Side-chain replacements in a minibinder against a YedD-like protein

The site on the YedD-like protein of Raoultella sp. BIGb0138 poses a problem of mixed chemistry. It is built largely from loops in which methionine and tryptophan lie beside charged and polar residues, so a binder must cover greasy surface without stranding groups that need water or a partner. All structures and binding outcomes here come from a structure prediction model, and none has been measured.

Target sequence: MKKIVIAGALFTLAGCVQVDNYDEVVKAPAPAGLEGYWQSKGPQSEMMSPDAIASLMVTKNGDTFDCRQWQRVIALPGKLMQRDDQVYNVTSGLDVYPVERSGNTLRYDRMTLTRVDRLTAECEQAWKKAAAETSAP

Starting binder, 80 residues in three helices: MDEEKKKEIKEQVLKEVADFKEFAKKYIKNEEDFEQAKDWFLWFIKNGLLSEEVENPSEMDKDQKEFYEYIKKRIKKLRQ

Structure prediction before any mutation:
């Protein structure tokens, strides 16, 4: 079986809202207060070490970056999408998660993230690499 | 995608979740902890298949090492 097919199947188990084609997602600008950097406060489970960190970067234009690190850094660009008065992040891996802000906290993929001033060093490196690849001729 | 292929993929994902639940039994203290570990596991195997891995090793205790090795094993199996 192809890697892409299995990844898609895992997505369909995650929620009721689905996206079949990432390129067809109409990117929505970030609602007021959502732009910035958001980070988990520690490991989301006792099965992980304290340096298991989830980060979400949101730009004013609705570009996002979902970067999770634990022993490895895995990062996905994404787009904000508005549907039925709910804001979602759609990652390039076709994850679709509601994004709900309350002040300086954010509910995302069943995690609670808090606003921070910057990405981790590891996620910043991943972001710079992804940006360079997008700009390549 | 036809309905038979969708069913086959769903069964494979349900198998991955069932296998993870069996693996995780000895580590899990409550349902919330299991659900959070499961969400990270699924995210990592799905997106580890889609993206280039960048090593960033850090200290882990014995149980955390076993969990991380399980994740790596499942990714490797799914790539084949």
């Amino acid at each position: 079986m192809k890697k892409i097919v299995i990844a898609g199947a895992l997505f369909t188990l995650a929620g009721c809202v689905q996206v079949d084609n990432y390129d067809e997602v109409v990117k929505a600008p970030a609602p007021a207060g959502l732009e910035g950097y958001w980070q988990s406060k520690g490991p989301q489970s006792e099965m992980m070490s304290p340096d298991a960190i989830a980060s979400l970067m949101v730009t004013k234009n609705g570009d996002t970056f979902d970067c999770r690190q634990w022993q490895r850094v895995i990062a996905l660009p994404g787009k904000l999408m508005q549907r039925d008065d709910q804001v979602y992040n759609v990652t390039s891996g076709l994850d679709v998660y509601p994004v709900e802000r309350s002040g300086n906290t954010l509910r995302y993929d069943r995690m609670t993230l808090t606003r921070v001033d910057r990405l981790t060093a590891e996620c910043e490196q991943a972001w710079k690499k992804a940006a360079a690849e997008t700009s390549a001729p | 995608m036809d309905e038979e292929k969708k069913k086959e993929i769903k069964e494979q994902v349900l198998k991955e979740v069932a296998d993870f639940k069996e693996f995780a039994k000895k580590y899990i203290k409550n349902e919330e902890d299991f659900e959070q570990a499961k969400d990270w596991f699924l995210w990592f195997i799905k997106n580890g298949l889609l993206s280039e891995e960048v090593e960033n090793p850090s200290e882990m205790d014995k149980d955390q090492k076993e969990f991380y090795e399980y994740i790596k094993k499942r990714i490797k199996k799914l790539r084949q």

Each variant is made from, and compared with, the best design so far, called the parent.

W43→V, in helix 2, replaces a tryptophan lying against target R68 and I74. The variant ranks better and becomes the parent. Valine keeps both contacts, while binder E35, D39 and F44 gain packing against target R110, D109 and R72, respectively. The smaller side chain may let the helix settle closer.

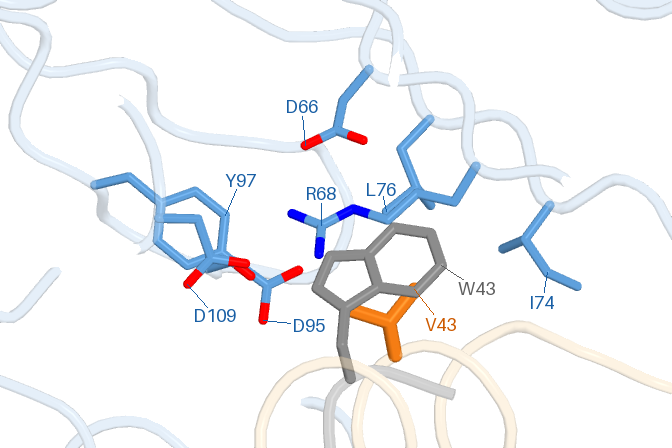
W43→V near target R68, I74 and D109, with the old side chain gray, the new one orange and target residues blue. Each close-up shows one of several predicted models, with close polar atoms joined by dashes; only those that persist from model to model count as bonds in the text.

F44→R and G48→S alter helix 2, where the phenylalanine contacts target W70, R72 and I74 and the glycine grazes R72 and I74. The variant ranks far worse, and the model cannot place it reliably. Putting a positive charge beside target R72 in place of a ring is a plausible cause, though neither replacement is isolated.

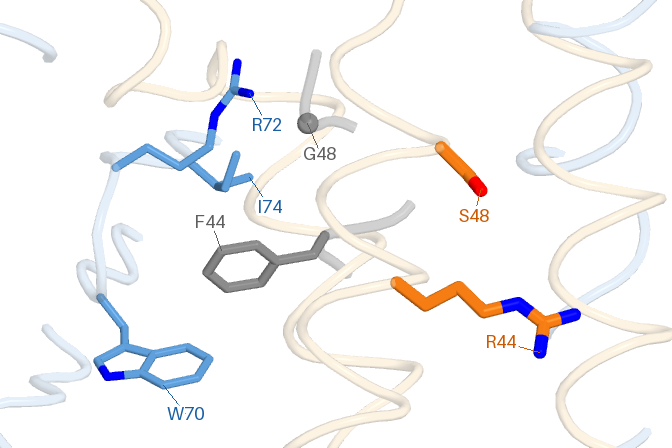
F44→R and G48→S laid onto the parent's pose, with target W70, R72 and I74.

Y68→L, in helix 3, removes a ring resting on target W70 and Q71. Predicted affinity falls sharply. No dependable binding mode emerges, suggesting that leucine cannot supply the reach or flat face this loop needs.

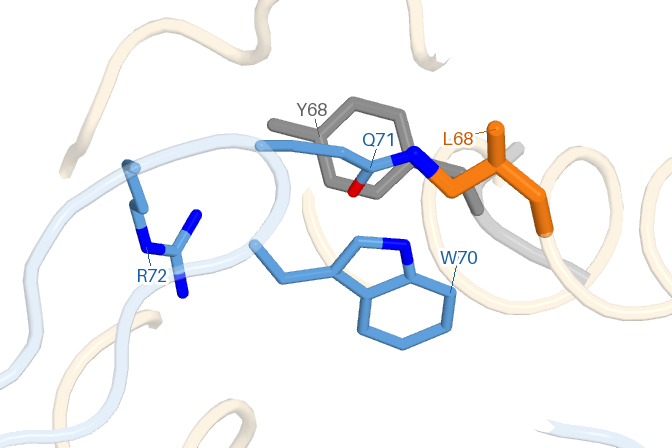
Y68→L with target W70, Q71 and R72.

I28→V changes a loop residue with no lasting contact in the parent, while Q36→N shortens a helix 2 residue that touches target Q44 and hydrogen-bonds to the R110 backbone. The modelled interface improves, and both are carried forward. V28 meets target M47, N36 bonds to the target Q44 backbone, and binder S51 and V54 gain backbone hydrogen bonds to target R72 and Q71. Either replacement could be responsible.

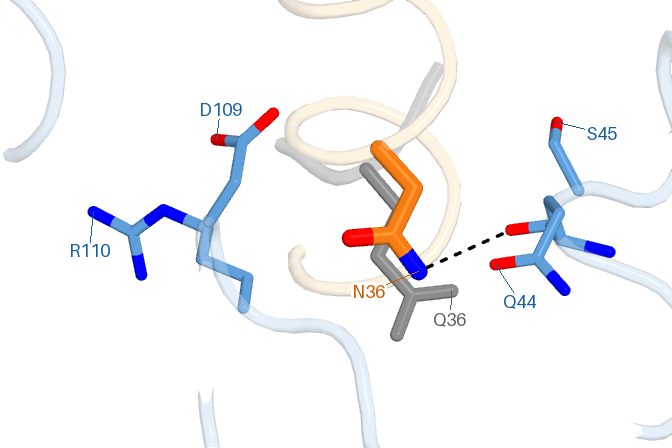
Q36→N with target Q44, S45, D109 and R110.

In helix 2, E31→R changes a residue without steady contacts, and A37→L enlarges one that just reaches target S45 and M47. The pair comes out far behind in the prediction. L37 presses against target M47 and M48, but binder F20, F23 and A24 lose M47. Leucine may crowd the methionine out of its seat against helix 1.

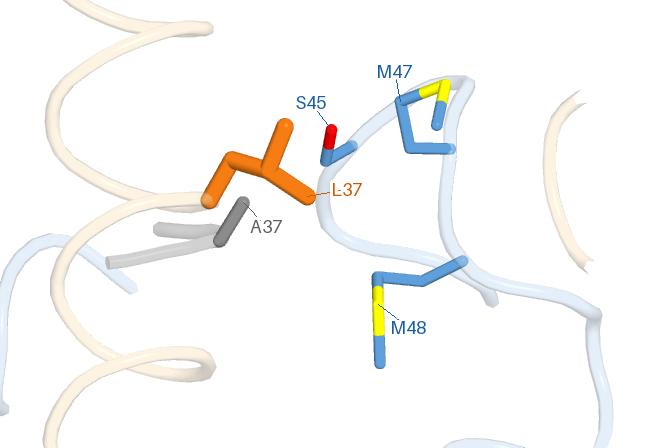
A37→L with target S45, M47 and M48.

F34→M and E35→F in helix 2 accompany F67→M in helix 3. F34 has no regular target partner, E35 lies against target R110, and F67 covers target M47, M48 and W70. The variant ranks far worse and has no reliable placement. Losing the ring over that hydrophobic cluster is a likely cost, although the other replacements may contribute.

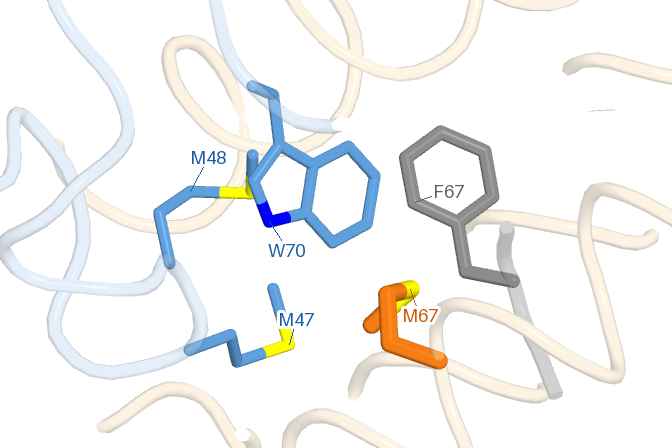
F67→M with target M47, M48 and W70.

D33→A removes a helix 2 carboxylate that hydrogen-bonds to target S45 and the E46 backbone, and E52→D shortens a loop residue skimming target Q71, R72 and V73. Predicted affinity falls. A33 only brushes S45, D52 makes no steady contact, and binder N36 loses its bond to target Q44. A new salt bridge from binder E32 to target R107 apparently cannot repay the lost hydrogen bonds.

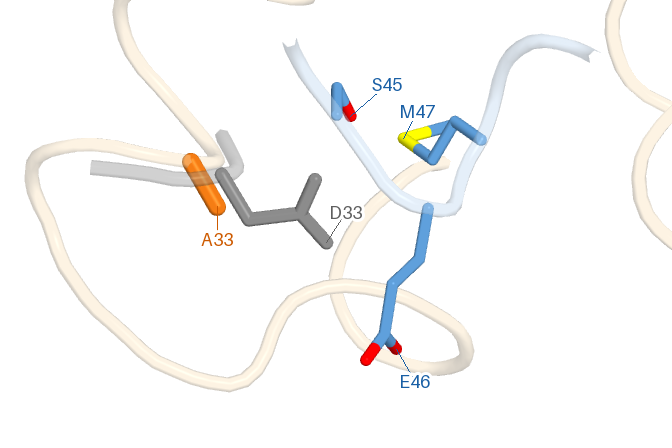
D33→A with target S45, E46 and M47.

D33→G removes the whole side chain that holds target S45 and E46. This variant ranks far worse, with no trustworthy pose. Glycine forfeits the same hydrogen bonds as alanine and may also loosen helix 2.

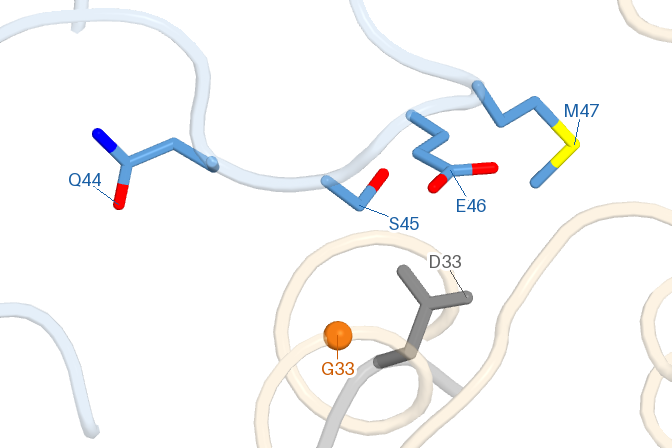
D33→G with target Q44, S45, E46 and M47.

K7→L, G48→S and D63→N place a replacement in each helix. K7 and D63 lack steady contacts, and G48 lies at the edge of target R72 and I74. Predicted affinity rises, and all three enter the parent. L7 meets target D20, binder E3 engages target N21 and Y22, and S48 hydrogen-bonds to target R72, while N63 stays free and binder S51 and V54 give up some contacts. The credit cannot be divided, but tolerance of serine here points to F44→R as the earlier liability.

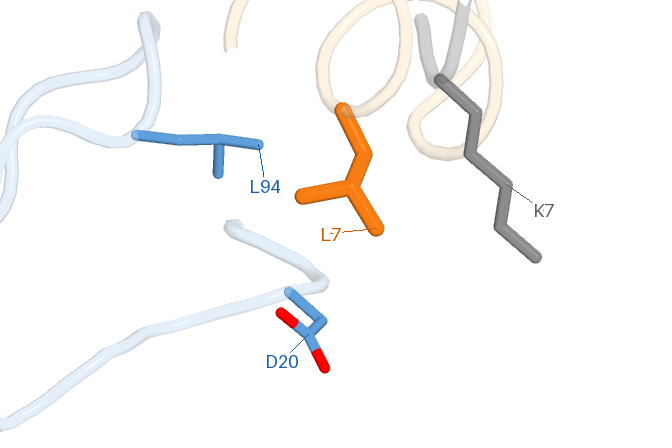
K7→L with target D20 and L94.

K38→I, at a helix 2 position without steady contacts, joins V54→D and N56→D in the following loop. V54 and N56 pair backbone to backbone with target V73 and Q71, and N56 also lies against R72 and V73. The modelled interface deteriorates greatly. The binder shifts, D54 merely grazes target R72, D56 keeps a backbone bond to Q71, and binder E3 leaves target N21 and Y22. I38 remains unengaged. The added carboxylates may disturb the loop's close pairing.

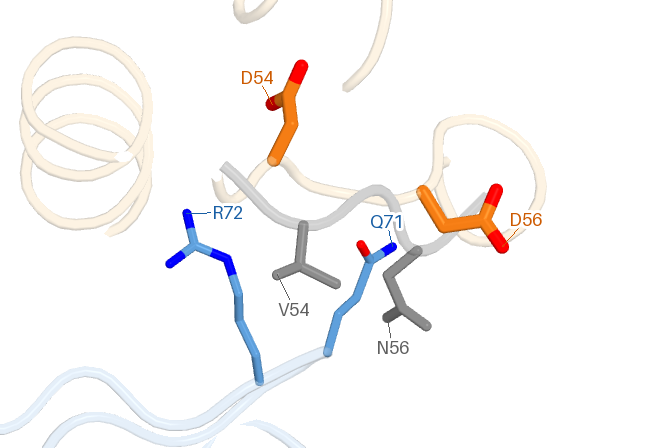
N56→D and V54→D with target Q71 and R72, the parent laid onto the new pose.

N47→G removes a helix 2 side chain lying on target I74 and L76. The variant comes out ahead in the prediction and becomes the parent. Glycine scarcely reaches I74, but binder F44 gains contact with target R68. As at position 43, less bulk may let the helix fit better against the target's strands.

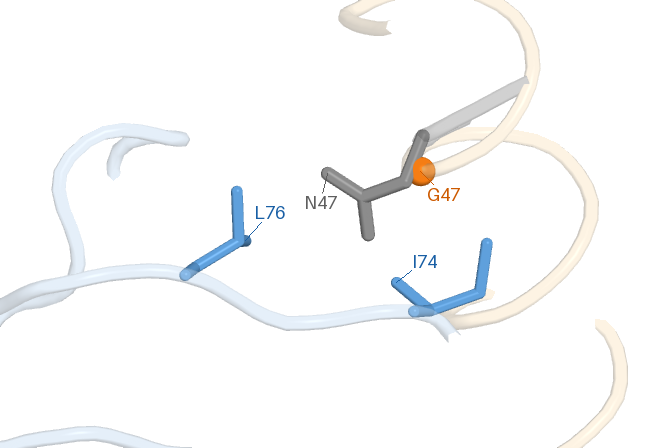
N47→G with target I74 and L76.

D39→A removes a helix 2 carboxylate that forms a salt bridge with target R110 but sits close to target D109. The ranking is essentially unchanged, and the parent stays. Alanine lightly touches D109, and binder N36 loses its bond to target Q44. The lost attraction and relieved repulsion may roughly cancel.

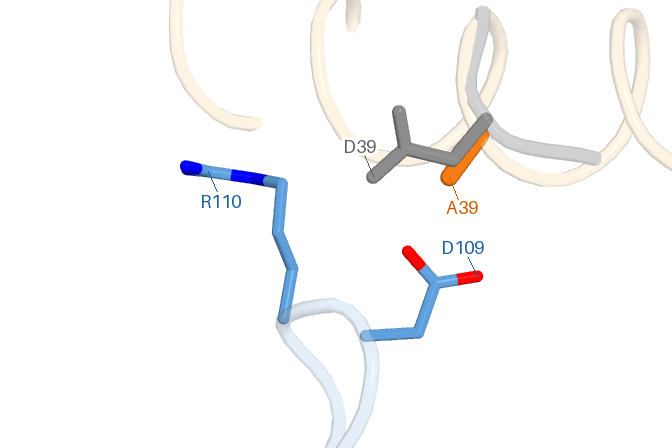
D39→A with target D109 and R110.

K10→A and F20→Y in helix 1 are combined with D33→L. K10 hydrogen-bonds to the target L94 backbone, F20 contacts target M47, and D33 bonds to target S45 and E46. Predicted affinity falls steeply, and the binder's position becomes uncertain. Leucine cannot make the aspartate's hydrogen bonds, which fits the earlier losses at position 33, though the other replacements may add to the damage.

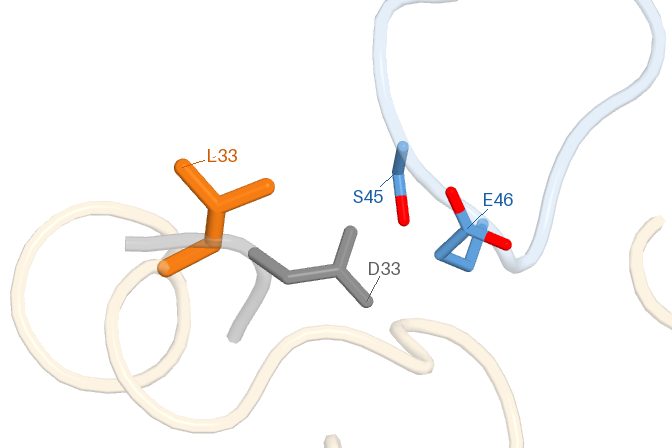
D33→L laid onto the parent's pose, with target S45 and E46.

Q64→R replaces a helix 3 glutamine nestled against target M48, S49 and W70. The variant ranks far worse, and no convincing complex is predicted. A longer, charged side chain probably fits poorly against this largely nonpolar patch.

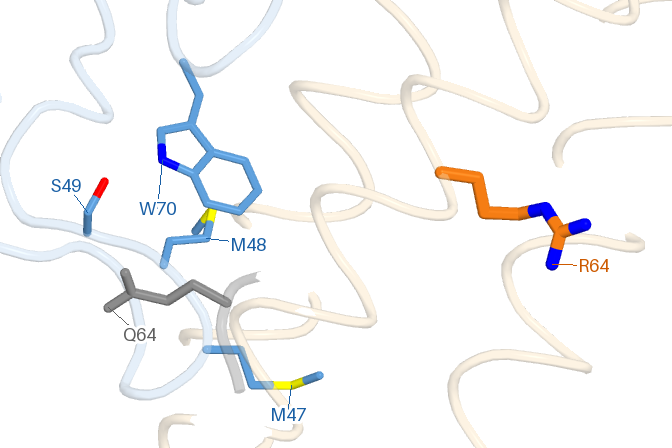
Q64→R laid onto the parent's pose, with target M47, M48, S49 and W70.

N36→H and S58→H replace the asparagine bonded to the target Q44 backbone and a loop serine bonded to target D51 and Q71. The prediction comes out about level, so neither is kept. H36 rests on target Q44 and R110, while H58 retains a bond to D51 and the backbone bond to Q71. New packing may offset the lost hydrogen bonding.

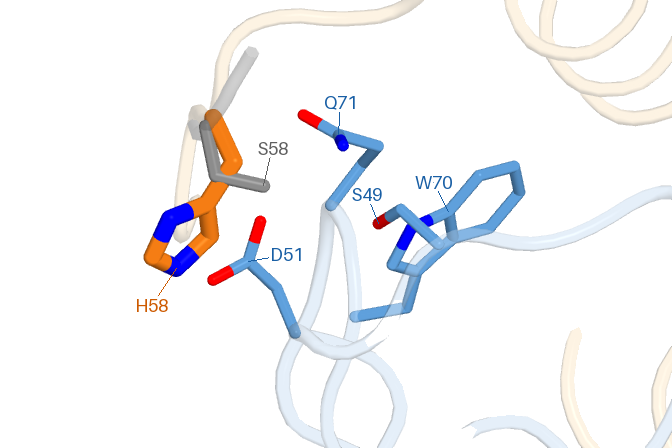
S58→H with target S49, D51, W70 and Q71.

Y68→F takes the hydroxyl from a tyrosine that now contacts target W70, Q71 and R72 and hydrogen-bonds to R72. Predicted affinity holds about steady, and the parent is retained. Phenylalanine preserves the packing, although target R72 loses its bonds to both this position and binder S48. Set beside the leucine variant, this suggests that the ring matters more than the hydroxyl.

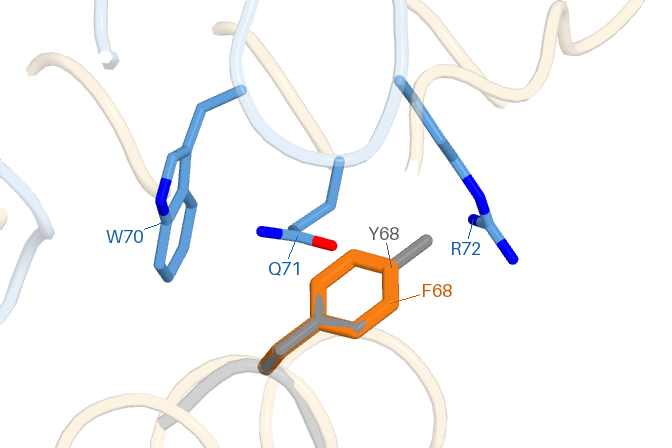
Y68→F with target W70, Q71 and R72.

L14→E, M60→D and Q64→I come together. L14 in helix 1 has no steady contact, M60 in the loop lies over target W70 and Q71, and Q64 meets target M48, S49 and W70. The variant falls far behind in the prediction and cannot be docked with confidence. Charge beside W70, a branched residue at position 64 or a disturbed helix 1 could each be responsible.

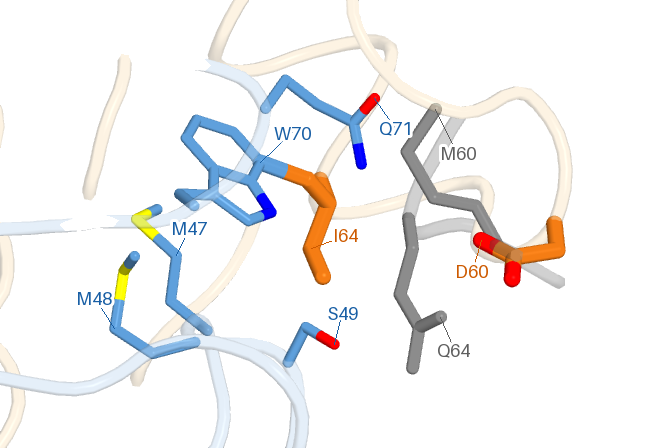
Q64→I and M60→D with target M48, S49, W70 and Q71.

D39→S, N56→D and Q64→I alter the aspartate beside target D109 and R110, the asparagine running along target W70 to V73, and the glutamine on target M48, S49 and W70. The combination ranks far worse, leaving no reliable pose. Since position 39 tolerates alanine, suspicion falls on the other two replacements, both present in earlier losses but never tested alone.

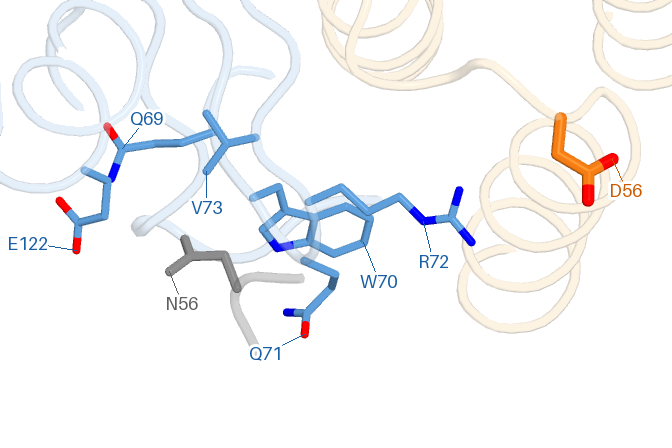
N56→D laid onto the parent's pose, with target W70, Q71, R72 and V73.

E53→Y replaces a loop glutamate that lies along target R72 and forms a salt bridge with it. Predicted affinity falls greatly, and the model settles on no credible arrangement. An aromatic ring apparently cannot substitute for the charge pairing.

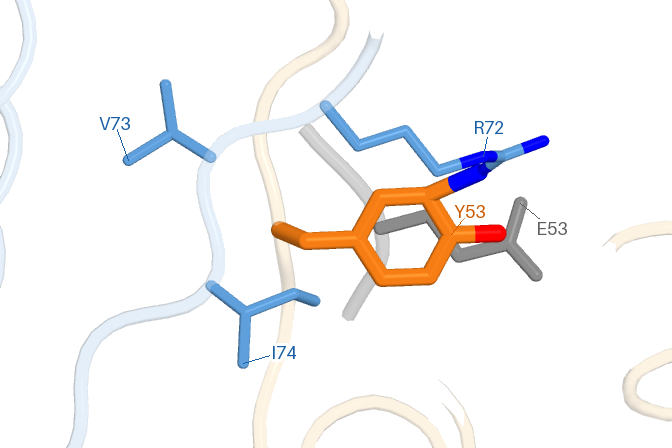
E53→Y with target R72, V73 and I74.

The best design overall carries K7→L, I28→V, Q36→N, W43→V, N47→G, G48→S and D63→N. It ranks far better than the start, and its interface is predicted with confidence.

Final sequence: MDEEKKLEIKEQVLKEVADFKEFAKKYVKNEEDFENAKDWFLVFIKGSLLSEEVENPSEMDKNQKEFYEYIKKRIKKLRQ

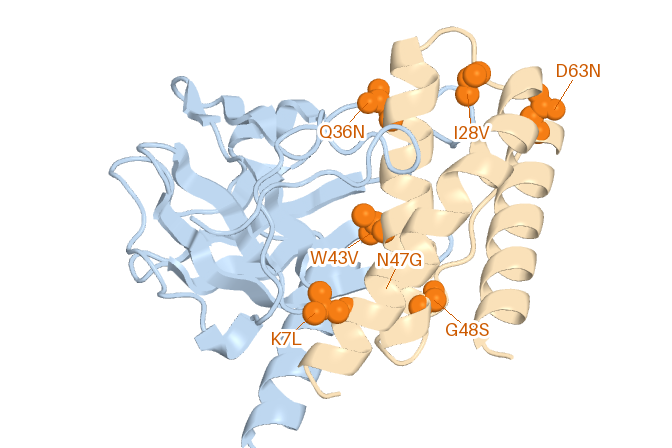
The final complex, with the target pale blue, the binder pale orange and side chains that differ from the start as orange spheres.

The predictions favor a hydrophobic, largely aromatic center. Binder F20, F23, A24, Y27 and V28 surround target M47, while binder F44, M60, F67 and Y68 cover target W70. Binder W40, never varied, lies broadly across the site, including target M48 and R68. Position 68 is served by tyrosine or phenylalanine, and position 64 does best with its neutral glutamine. Along helix 2, small residues are favored: valine at 43, glycine at 47 and probably alanine at 37.

Around this center, the predictions favor aspartate at 33 for target S45 and E46, glutamate at 53 for target R72, and backbone pairing of binder V54 and N56 with target V73 and Q71. Binder positions 36, 39 and 58 are more permissive. The changes to avoid are stripping the carboxylate from 33 or 53, removing the ring at 68 and placing arginine at 64. On the weaker evidence of combined replacements, the predictions also disfavor losing the rings at 44 or 67 and adding acids at 54, 56 or 60.